A tryptophan in one of the target's helices offers a broad aromatic face to whatever approaches this site. Nearby lie an arginine and a loop that mixes greasy side chains with a glutamate. The target is a bacterial glycosyltransferase, and the binder is a 91-residue minibinder that meets it with three helices.

Target: VDHPWLANPQGNVLVAAGRLAPWKGFADLIRAVRLLVDGGRDVRLLILGDGPLRAELEAQISVLDLGGNVQLVGYVANPLKYFSRAKVFVLSSFVEGLPNVLVEAMMCGCTPVSTNCPTGPVEVLEGGRFGYLVPVQDSGAMADAIGKALDSPTPKAMLDLAVQPFEETTVINRHFEVLGITGEGGA

Starting binder: MSRKKLLRRAKRILREVLKSILKASPSEQSERILQALQVALIIYYLKGYYYYDNGYYDDYEYEAEEAIAKALEAYQNGDPKKAVKALKKLL

Folding the sequences together gives this model.
């Protein structure tokens, strides 16, 4: 990938990905970047994806004077190329069905910061063993966790350990099992 | 398991969770709405949301998006009847 913010491997680049929709919580994440910048950190956030909130999120970036720190990249064909160059992956969701993007970012070496939204992120991160968990809708805690992730990245060996048990079908079946409903036989 | 089979199971699960919401105590309703939202997002993904070329495509289903957004708003406002009404449209 040839994005200018990823050209410097020493840069503090955060990445997030997903549909620009209300449950992804990108507005909370943009507020967290404002807090990081206010605290003196030189961070840059790339949000990969598109969706119905694009205009609203662009307006938020402008109002918060974050044009030099946050960019809505739009659809990218291979987001793994961004993940492999970024330091921190952030999941800001209120609720997740399939936390596949969190797992993919960890496979690429990102230190994960995630809300503790039900279910998936807490399980993937084993309660914080493999990354940082924060409450939903808490931009202050999110800013703190991003700062810690930049200062104390998750070692690659720990990321590799965390991701071993996950694939899309397994994640879907685990969600069904948590809800107490299995397939036709319930075996 | 095929996508069609997973979608059928997800809809059956959503129906059962939605039935449980208004039967639950007020203190438990918020958690059950959140469970319904999780299953609704699985349905949304299975109906055709793909967002990467590595087996995922960025395609959307606008009616499902609207239903989920309305149910999230109802969840945030503590309105279980509106959340159930919104998510029934996914069935």
């Amino acid at each position: 990938v040839d994005h200018p913010w990823l050209a410097n491997p020493q840069g503090n680049v955060l990445v997030a990905a997903g549909r620009l929709a209300p449950w992804k919580g990108f507005a909370d994440l943009i507020r967290a970047v404002r807090l990081l910048v206010d605290g003196g950190r030189d961070v840059r956030l790339l949000i990969l994806g598109d969706g119905p909130l694009r205009a609203e999120l662009e307006a938020q970036i402008s109002v918060l004077d974050l044009g030099g720190n946050v960019q809505l990249v739009g659809y990218v064909a291979n987001p793994l190329k961004y993940f492999s160059r970024a330091k921190v992956f952030v999941l800001s969701s209120f609720v997740e069905g399939l936390p596949n993007v969190l797992v993919e970012a960890m496979m690429c070496g990102c230190t994960p910061v995630s809300t503790n939204c039900p279910t998936g992120p807490v399980e993937v991160l084993e309660g914080g063993r493999f990354g940082y968990l924060v409450p939903v809708q808490d931009s202050g805690a999110m800013a703190d966790a991003i700062g810690k992730a930049l200062d104390s990245p998750t070692p690659k060996a720990m990321l590799d350990l965390a991701v071993q048990p996950f694939e899309e079908t397994t994640v879907i079946n685990r969600h069904f099992e948590v809800l107490g409903i299995t397939g036709e036989g319930g075996a | 398991m095929s996508r069609k089979k997973l979608l059928r199971r997800a809809k059956r699960i959503l129906r059962e969770v939605l039935k449980s919401i208004l039967k639950a105590s007020p203190s438990e309703q918020s958690e059950r709405i959140l469970q319904a939202l999780q299953v609704a997002l699985i349905i949304y993904y299975l109906k055709g949301y793909y967002y990467y070329d590595n087996g995922y495509y960025d395609d959307y289903e606008y009616e499902a998006e609207e239903a989920i957004a309305k149910a999230l708003e109802a969840y945030q406002n503590g309105d279980p009847k509106k959340a159930v009404k919104a998510l029934k449209k996914l069935l």

Every structure and binding outcome here is a computer prediction, not a measurement. Replacements are always in the binder, and each variant is built on, and compared with, the best design so far.

Does Arg12His + Leu41Ile + Tyr45Ile reduce the binder's affinity for the target? Prediction: yes, it reduces it. On the target, Arg12 had a salt bridge to Glu184, Leu41 lay against Trp23, Val95 and Glu96, and Tyr45 covered Leu98. The variant finds no reliable placement, and with three contacts altered at once we cannot single out a cause.

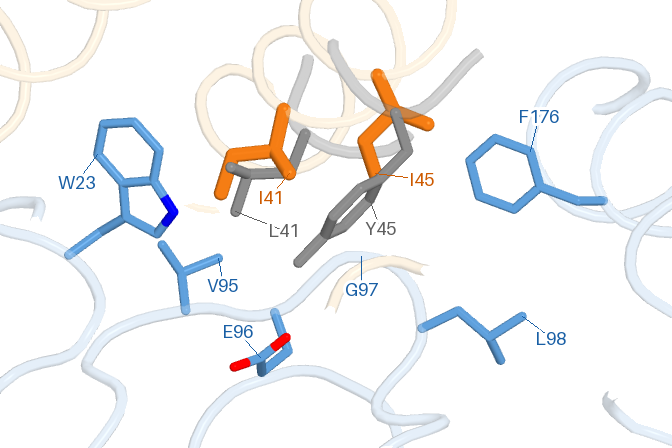
Leu41Ile and Tyr45Ile beside target Trp23, Val95, Glu96 and Leu98, with old side chains gray, new ones orange and target residues blue. Each close-up shows one of several predicted models, with close polar atoms joined by dashes; a bond that most other predictions lack is treated as absent in the text.

Does Leu41Val + Tyr56Ser + Tyr62Phe outperform the best design so far? Prediction: no, it underperforms, again without a dependable binding position. Neither binder tyrosine had much contact with the target, so suspicion falls on position 41, where the shorter valine may not span the same surface.

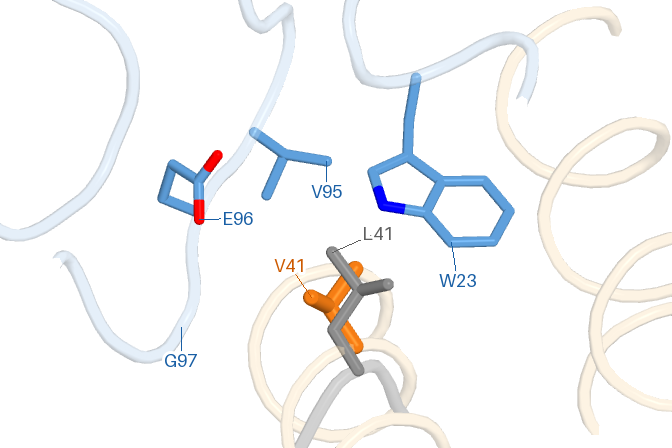
Leu41Val beside target Trp23, Val95, Glu96 and Gly97.

Would Pro26Ile + Tyr51Gln + Glu65Asp outcompete the best design so far? Prediction: plausibly not; they look evenly matched. The shorter Asp65 keeps the salt bridge to target Arg19 while trading the target's Trp23 for its Pro52. Binder Gln51 settles against target Val101, and position 26 stays clear of the interface. We keep the starting design.

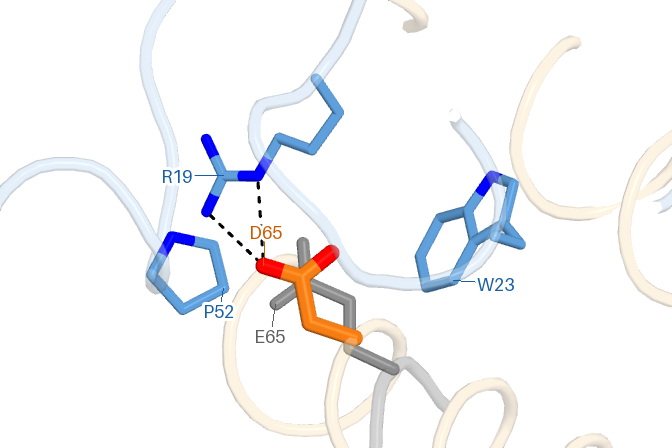
Glu65Asp with target Arg19, Trp23 and Pro52.

Is Gln38Asn + Tyr51Gln + Asp53Gly positive, negative or null for affinity? Prediction: positive, most likely. In the binder's second helix, Gln38 lay against target Val95 and Pro118, hydrogen bonding to Thr119 and the Pro118 backbone. Asn38 keeps the Thr119 bond, bonds to the Glu96 backbone instead and meets His175. A shorter amide may suit this spot, though the two loop replacements, which have little target contact, could also contribute. All three carry forward.

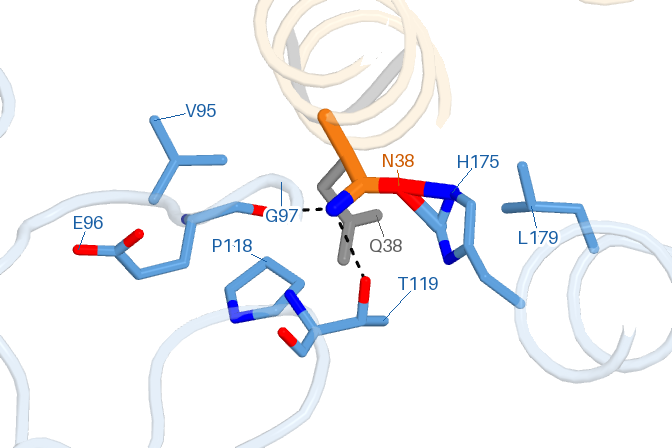
Gln38Asn among target Glu96, Pro118, Thr119 and His175.

Does Val39Phe + Tyr50Phe + Leu72Ile lower affinity? Prediction: yes, it lowers it, and no convincing complex emerges. Binder Tyr50 was hydrogen bonding to the backbone of target Gly18 and Arg19, and phenylalanine has no hydroxyl to offer. Leu72 fitted against the target's Pro22, Trp23 and Phe94, while Val39 only grazed its Leu179. Lost bonding, altered shape or added bulk could each be responsible.

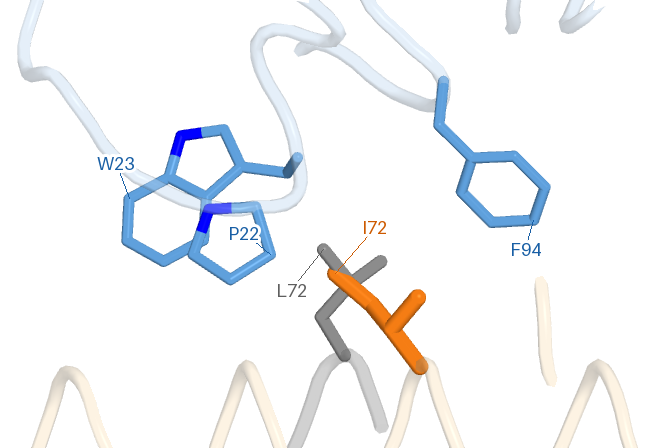
Leu72Ile against target Pro22, Trp23 and Phe94.

Is it fair to say that Tyr45Glu + Glu61Gln + Glu65Asp binds better than the best design so far? Prediction: yes, it outperforms it. Binder Tyr45 had been touching target Leu98 and hydrogen bonding to Asn100 and Glu168. Glu45 bonds to the Leu98 backbone instead, despite sitting near the like charge of Glu96. Binder Asn38 gains a bond to the target's Gly97 backbone, and Ile42 reaches its Leu98, suggesting a closer fit along this loop. Asp65 retains the salt bridge to target Arg19, which Gln61 skims. We adopt all three.

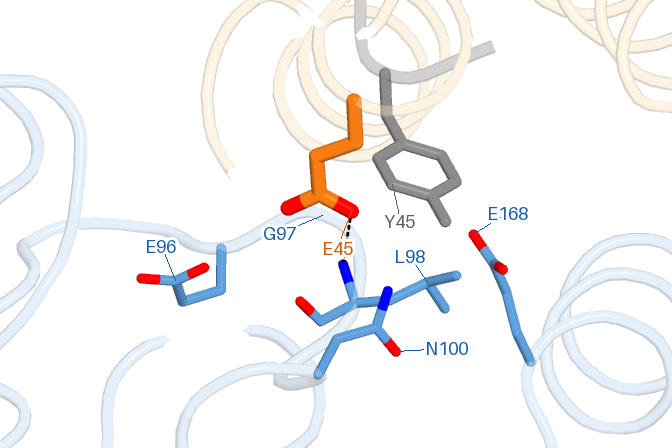
Tyr45Glu near target Glu96, Leu98, Asn100 and Glu168.

Would Leu37Ile + Glu45Asp + Ile68Trp win a competition with the best design so far? Prediction: no, plausibly it would lose by a wide margin. No stable arrangement is found, so the reasons are guesses. Aspartate may fall short of the target's Leu98 backbone, and tryptophan may crowd target Trp23, where Ile68 rested. Leu37's contact with target Val95 is also at stake.

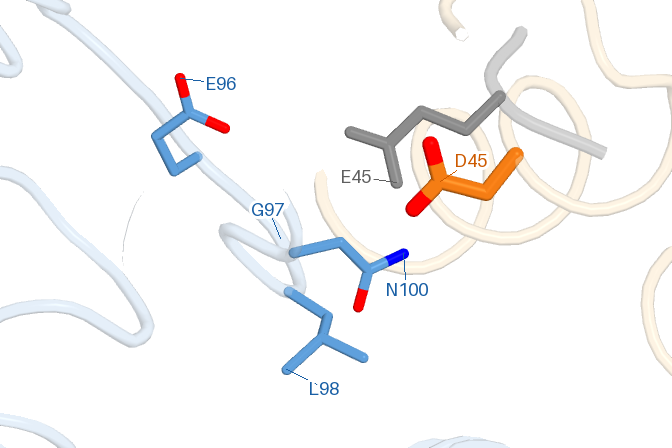
Glu45Asp near target Glu96, Gly97, Leu98 and Asn100.

How should we rate Leu34Met + Asn54Ser + Tyr57Pro for affinity? Prediction: positive, most likely. Binder Leu34 touched target Pro118, and the longer, flexible Met34 covers Val95 too. In the binder's loop, Pro57 gives up tyrosine's hydrogen bond to target Arg19, but Gln51 now leans on that arginine; Ser54 makes no lasting contact. Better hydrophobic coverage or a stiffer loop might explain the gain. All three are kept.

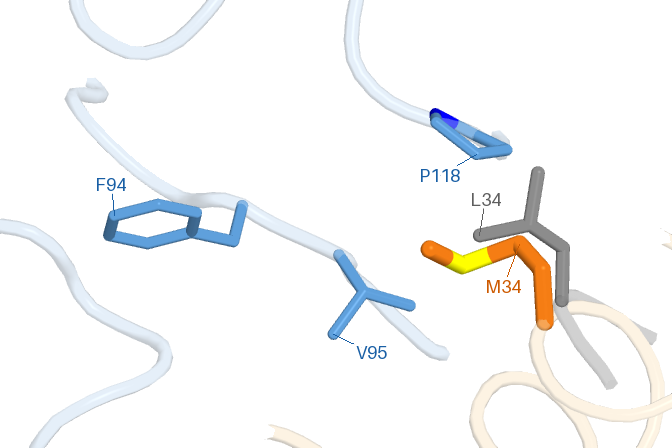
Leu34Met beside target Phe94, Val95 and Pro118.

Does Arg9Met + Asn38Leu + Leu41Trp weaken binding? Prediction: yes, greatly, leaving no trustworthy placement. Leucine cannot make the hydrogen bonds that Asn38 now forms with the backbone of target Glu96 and Pro118. Tryptophan may be too large for Leu41's place beside target Trp23, and Arg9's contact with target Phe176 is put at risk as well.

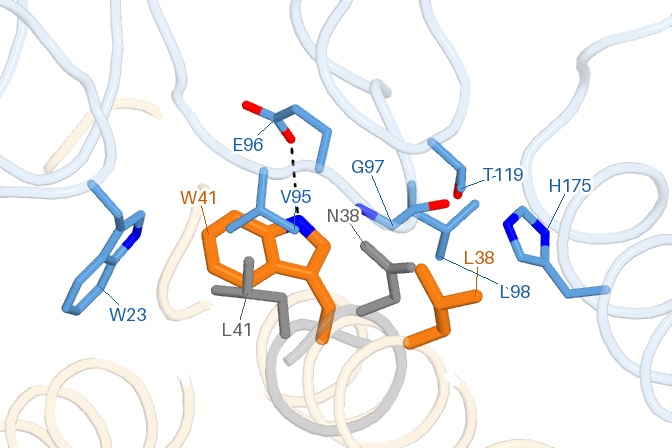
Leu41Trp and Asn38Leu among target Trp23, Val95, Glu96, Thr119 and His175.

Does Glu45Gln + Tyr50Lys + Asp65Phe outperform the best design so far? Prediction: no, it falls far behind. Gln45 removes the like-charge pairing with target Glu96, and Lys50 loses only faint contacts. Phe65 spreads over the target's Arg19, Ala21, Trp23 and Pro52 but cannot form a salt bridge. Extra packing may be a poor substitute for pairing that arginine's charge.

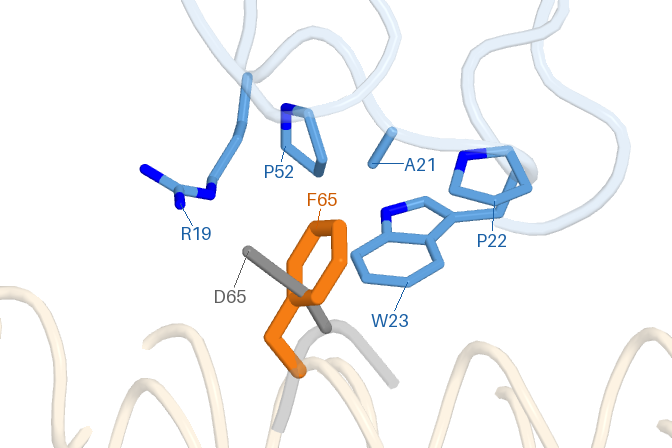
Asp65Phe with target Arg19, Ala21, Trp23 and Pro52.

Would Ile13Phe + Leu41Val + Ser54Leu outcompete the best design so far? Prediction: no, plausibly it would lose. Val41 stays on the target's Val95 and Glu96 and adds Gly97, but lets go of Trp23. Phe13 shifts from target Phe176 to Leu179 while keeping Ile181, and Leu54 merely brushes target Tyr75. Either lost aromatic contact could matter.

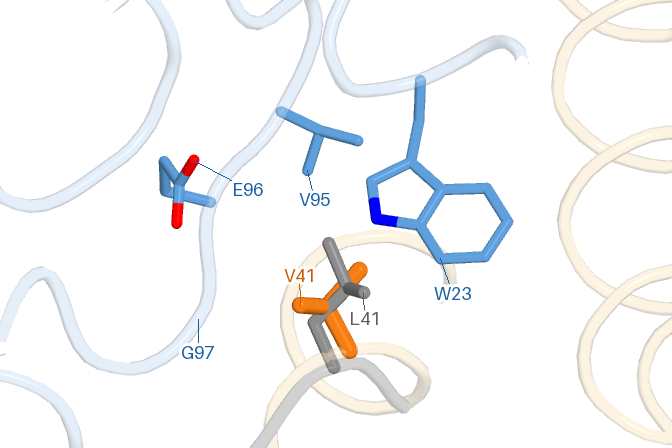
Leu41Val with target Trp23, Val95, Glu96 and Gly97.

Is Leu7Ile + Ile33Val + Tyr52Gly positive, negative or null for affinity? Prediction: null, most likely. Binder positions 7 and 33 lie off the interface. Tyr52, however, nestled among target Ala17, Leu48, Pro79 and Val101, with hydrogen bonds to Glu104 and the Val76 backbone. Glycine loses all of this, and the contacts do not explain why so little changes. The variant is set aside.

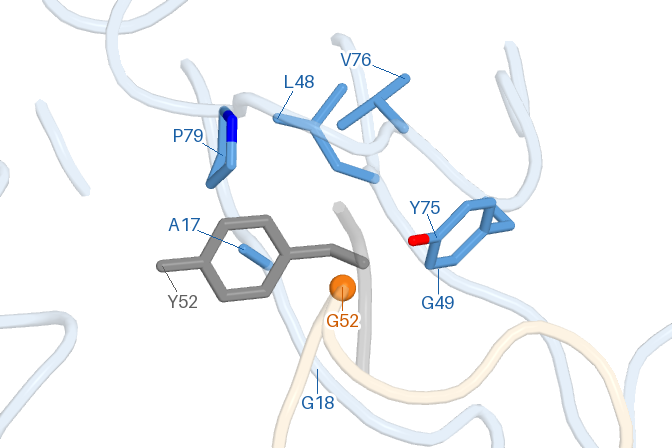
Tyr52Gly near target Ala17, Leu48, Val76 and Pro79.

Does Arg9Leu + Ala10His + Gln51Tyr reduce affinity? Prediction: no, it leaves it about as it is. Binder positions 9 and 10 lose touch with target Phe176, while position 51 exchanges the target's Arg19 for Gly18 and Val101. These contacts may be minor, or may offset each other. None of the three is kept.

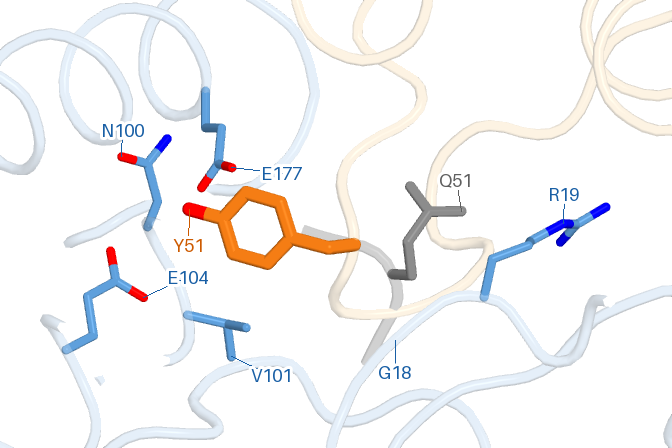
Gln51Tyr near target Gly18, Arg19 and Val101.

Can we say that Leu41Glu + Tyr50Asn + Tyr52Phe beats the best design so far? Prediction: no, it underperforms badly. Glu41 hydrogen bonds to target Trp23 and pairs with Lys24, but loses Val95 and brings a negative charge close to Glu96. Asn50 makes only glancing contacts, and Phe52 keeps most of tyrosine's packing without its hydrogen bonds. Since an earlier variant tolerated losing that ring entirely, the charge at binder position 41 is the likelier cause.

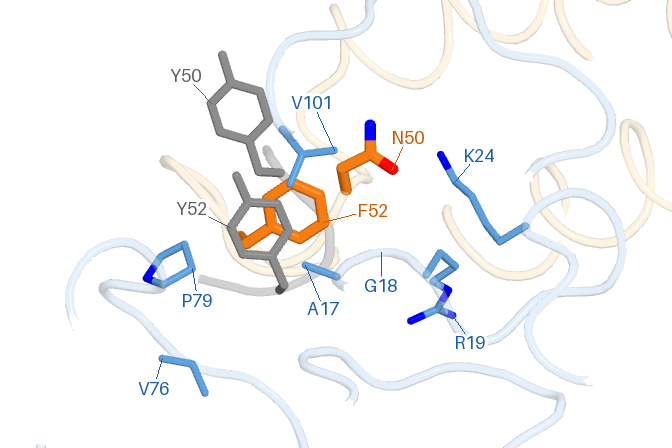
Tyr52Phe and Tyr50Asn near target Ala17, Arg19, Lys24, Pro79 and Val101.

Would Leu6Lys + Val39Met + Asp65Leu outcompete the best design so far? Prediction: no, plausibly it would lose heavily, with no credible binding position. Leu65 cannot pair with target Arg19, and Lys6 puts a charge where leucine lay against target Ile172. Met39 enlarges a side chain that hardly reached target Leu179. The lost salt bridge is a recurring suspect, though never tested alone.

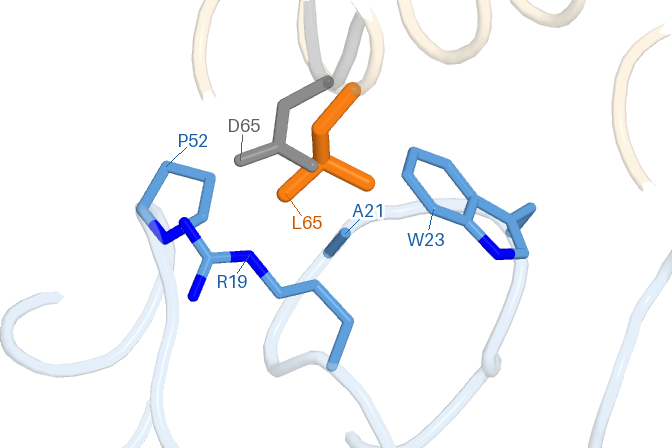
Asp65Leu near target Arg19, Ala21, Trp23 and Pro52, with the variant laid onto the earlier design's pose.

The best design overall combines Gln38Asn + Tyr51Gln + Asp53Gly, Tyr45Glu + Glu61Gln + Glu65Asp and Leu34Met + Asn54Ser + Tyr57Pro. It is predicted to bind far better than the starting design, with a confidently modelled interface.

Final binder: MSRKKLLRRAKRILREVLKSILKASPSEQSERIMQALNVALIIYELKGYYQYGSGYPDDYQYEADEAIAKALEAYQNGDPKKAVKALKKLL

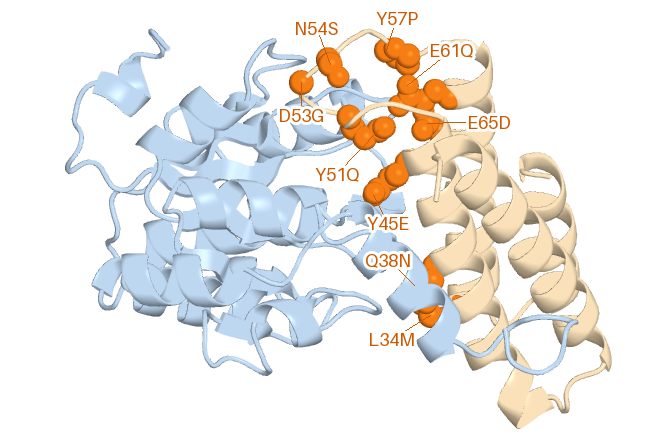
The whole final complex, with the target pale blue, the binder pale orange and side chains that differ from the start as orange spheres.

So what does this target want? Replacements always came in threes, so each preference is an inference. The predictions favor surrounding the target's Trp23 with binder Leu41, Tyr44, Ile68 and Leu72. Leucine at 41 looks especially important, since every variant with isoleucine, valine, tryptophan or glutamate there fared worse. They also favor an acid at binder position 65 for target Arg19, a small amide at 38 for the target's exposed backbone, methionine at 34 over target Val95 and Pro118, and glutamate at 45 beside target Leu98. Binder Leu6 and Ile13 supply hydrophobic cover for the target's Ile172, Phe176 and Ile181.

The predictions argue against hydrophobic replacements at binder positions 38 and 65, and against extra bulk or charge next to the target's tryptophan. Binder Tyr52, for all its contacts, appears dispensable, a reminder that a busy residue need not be an essential one.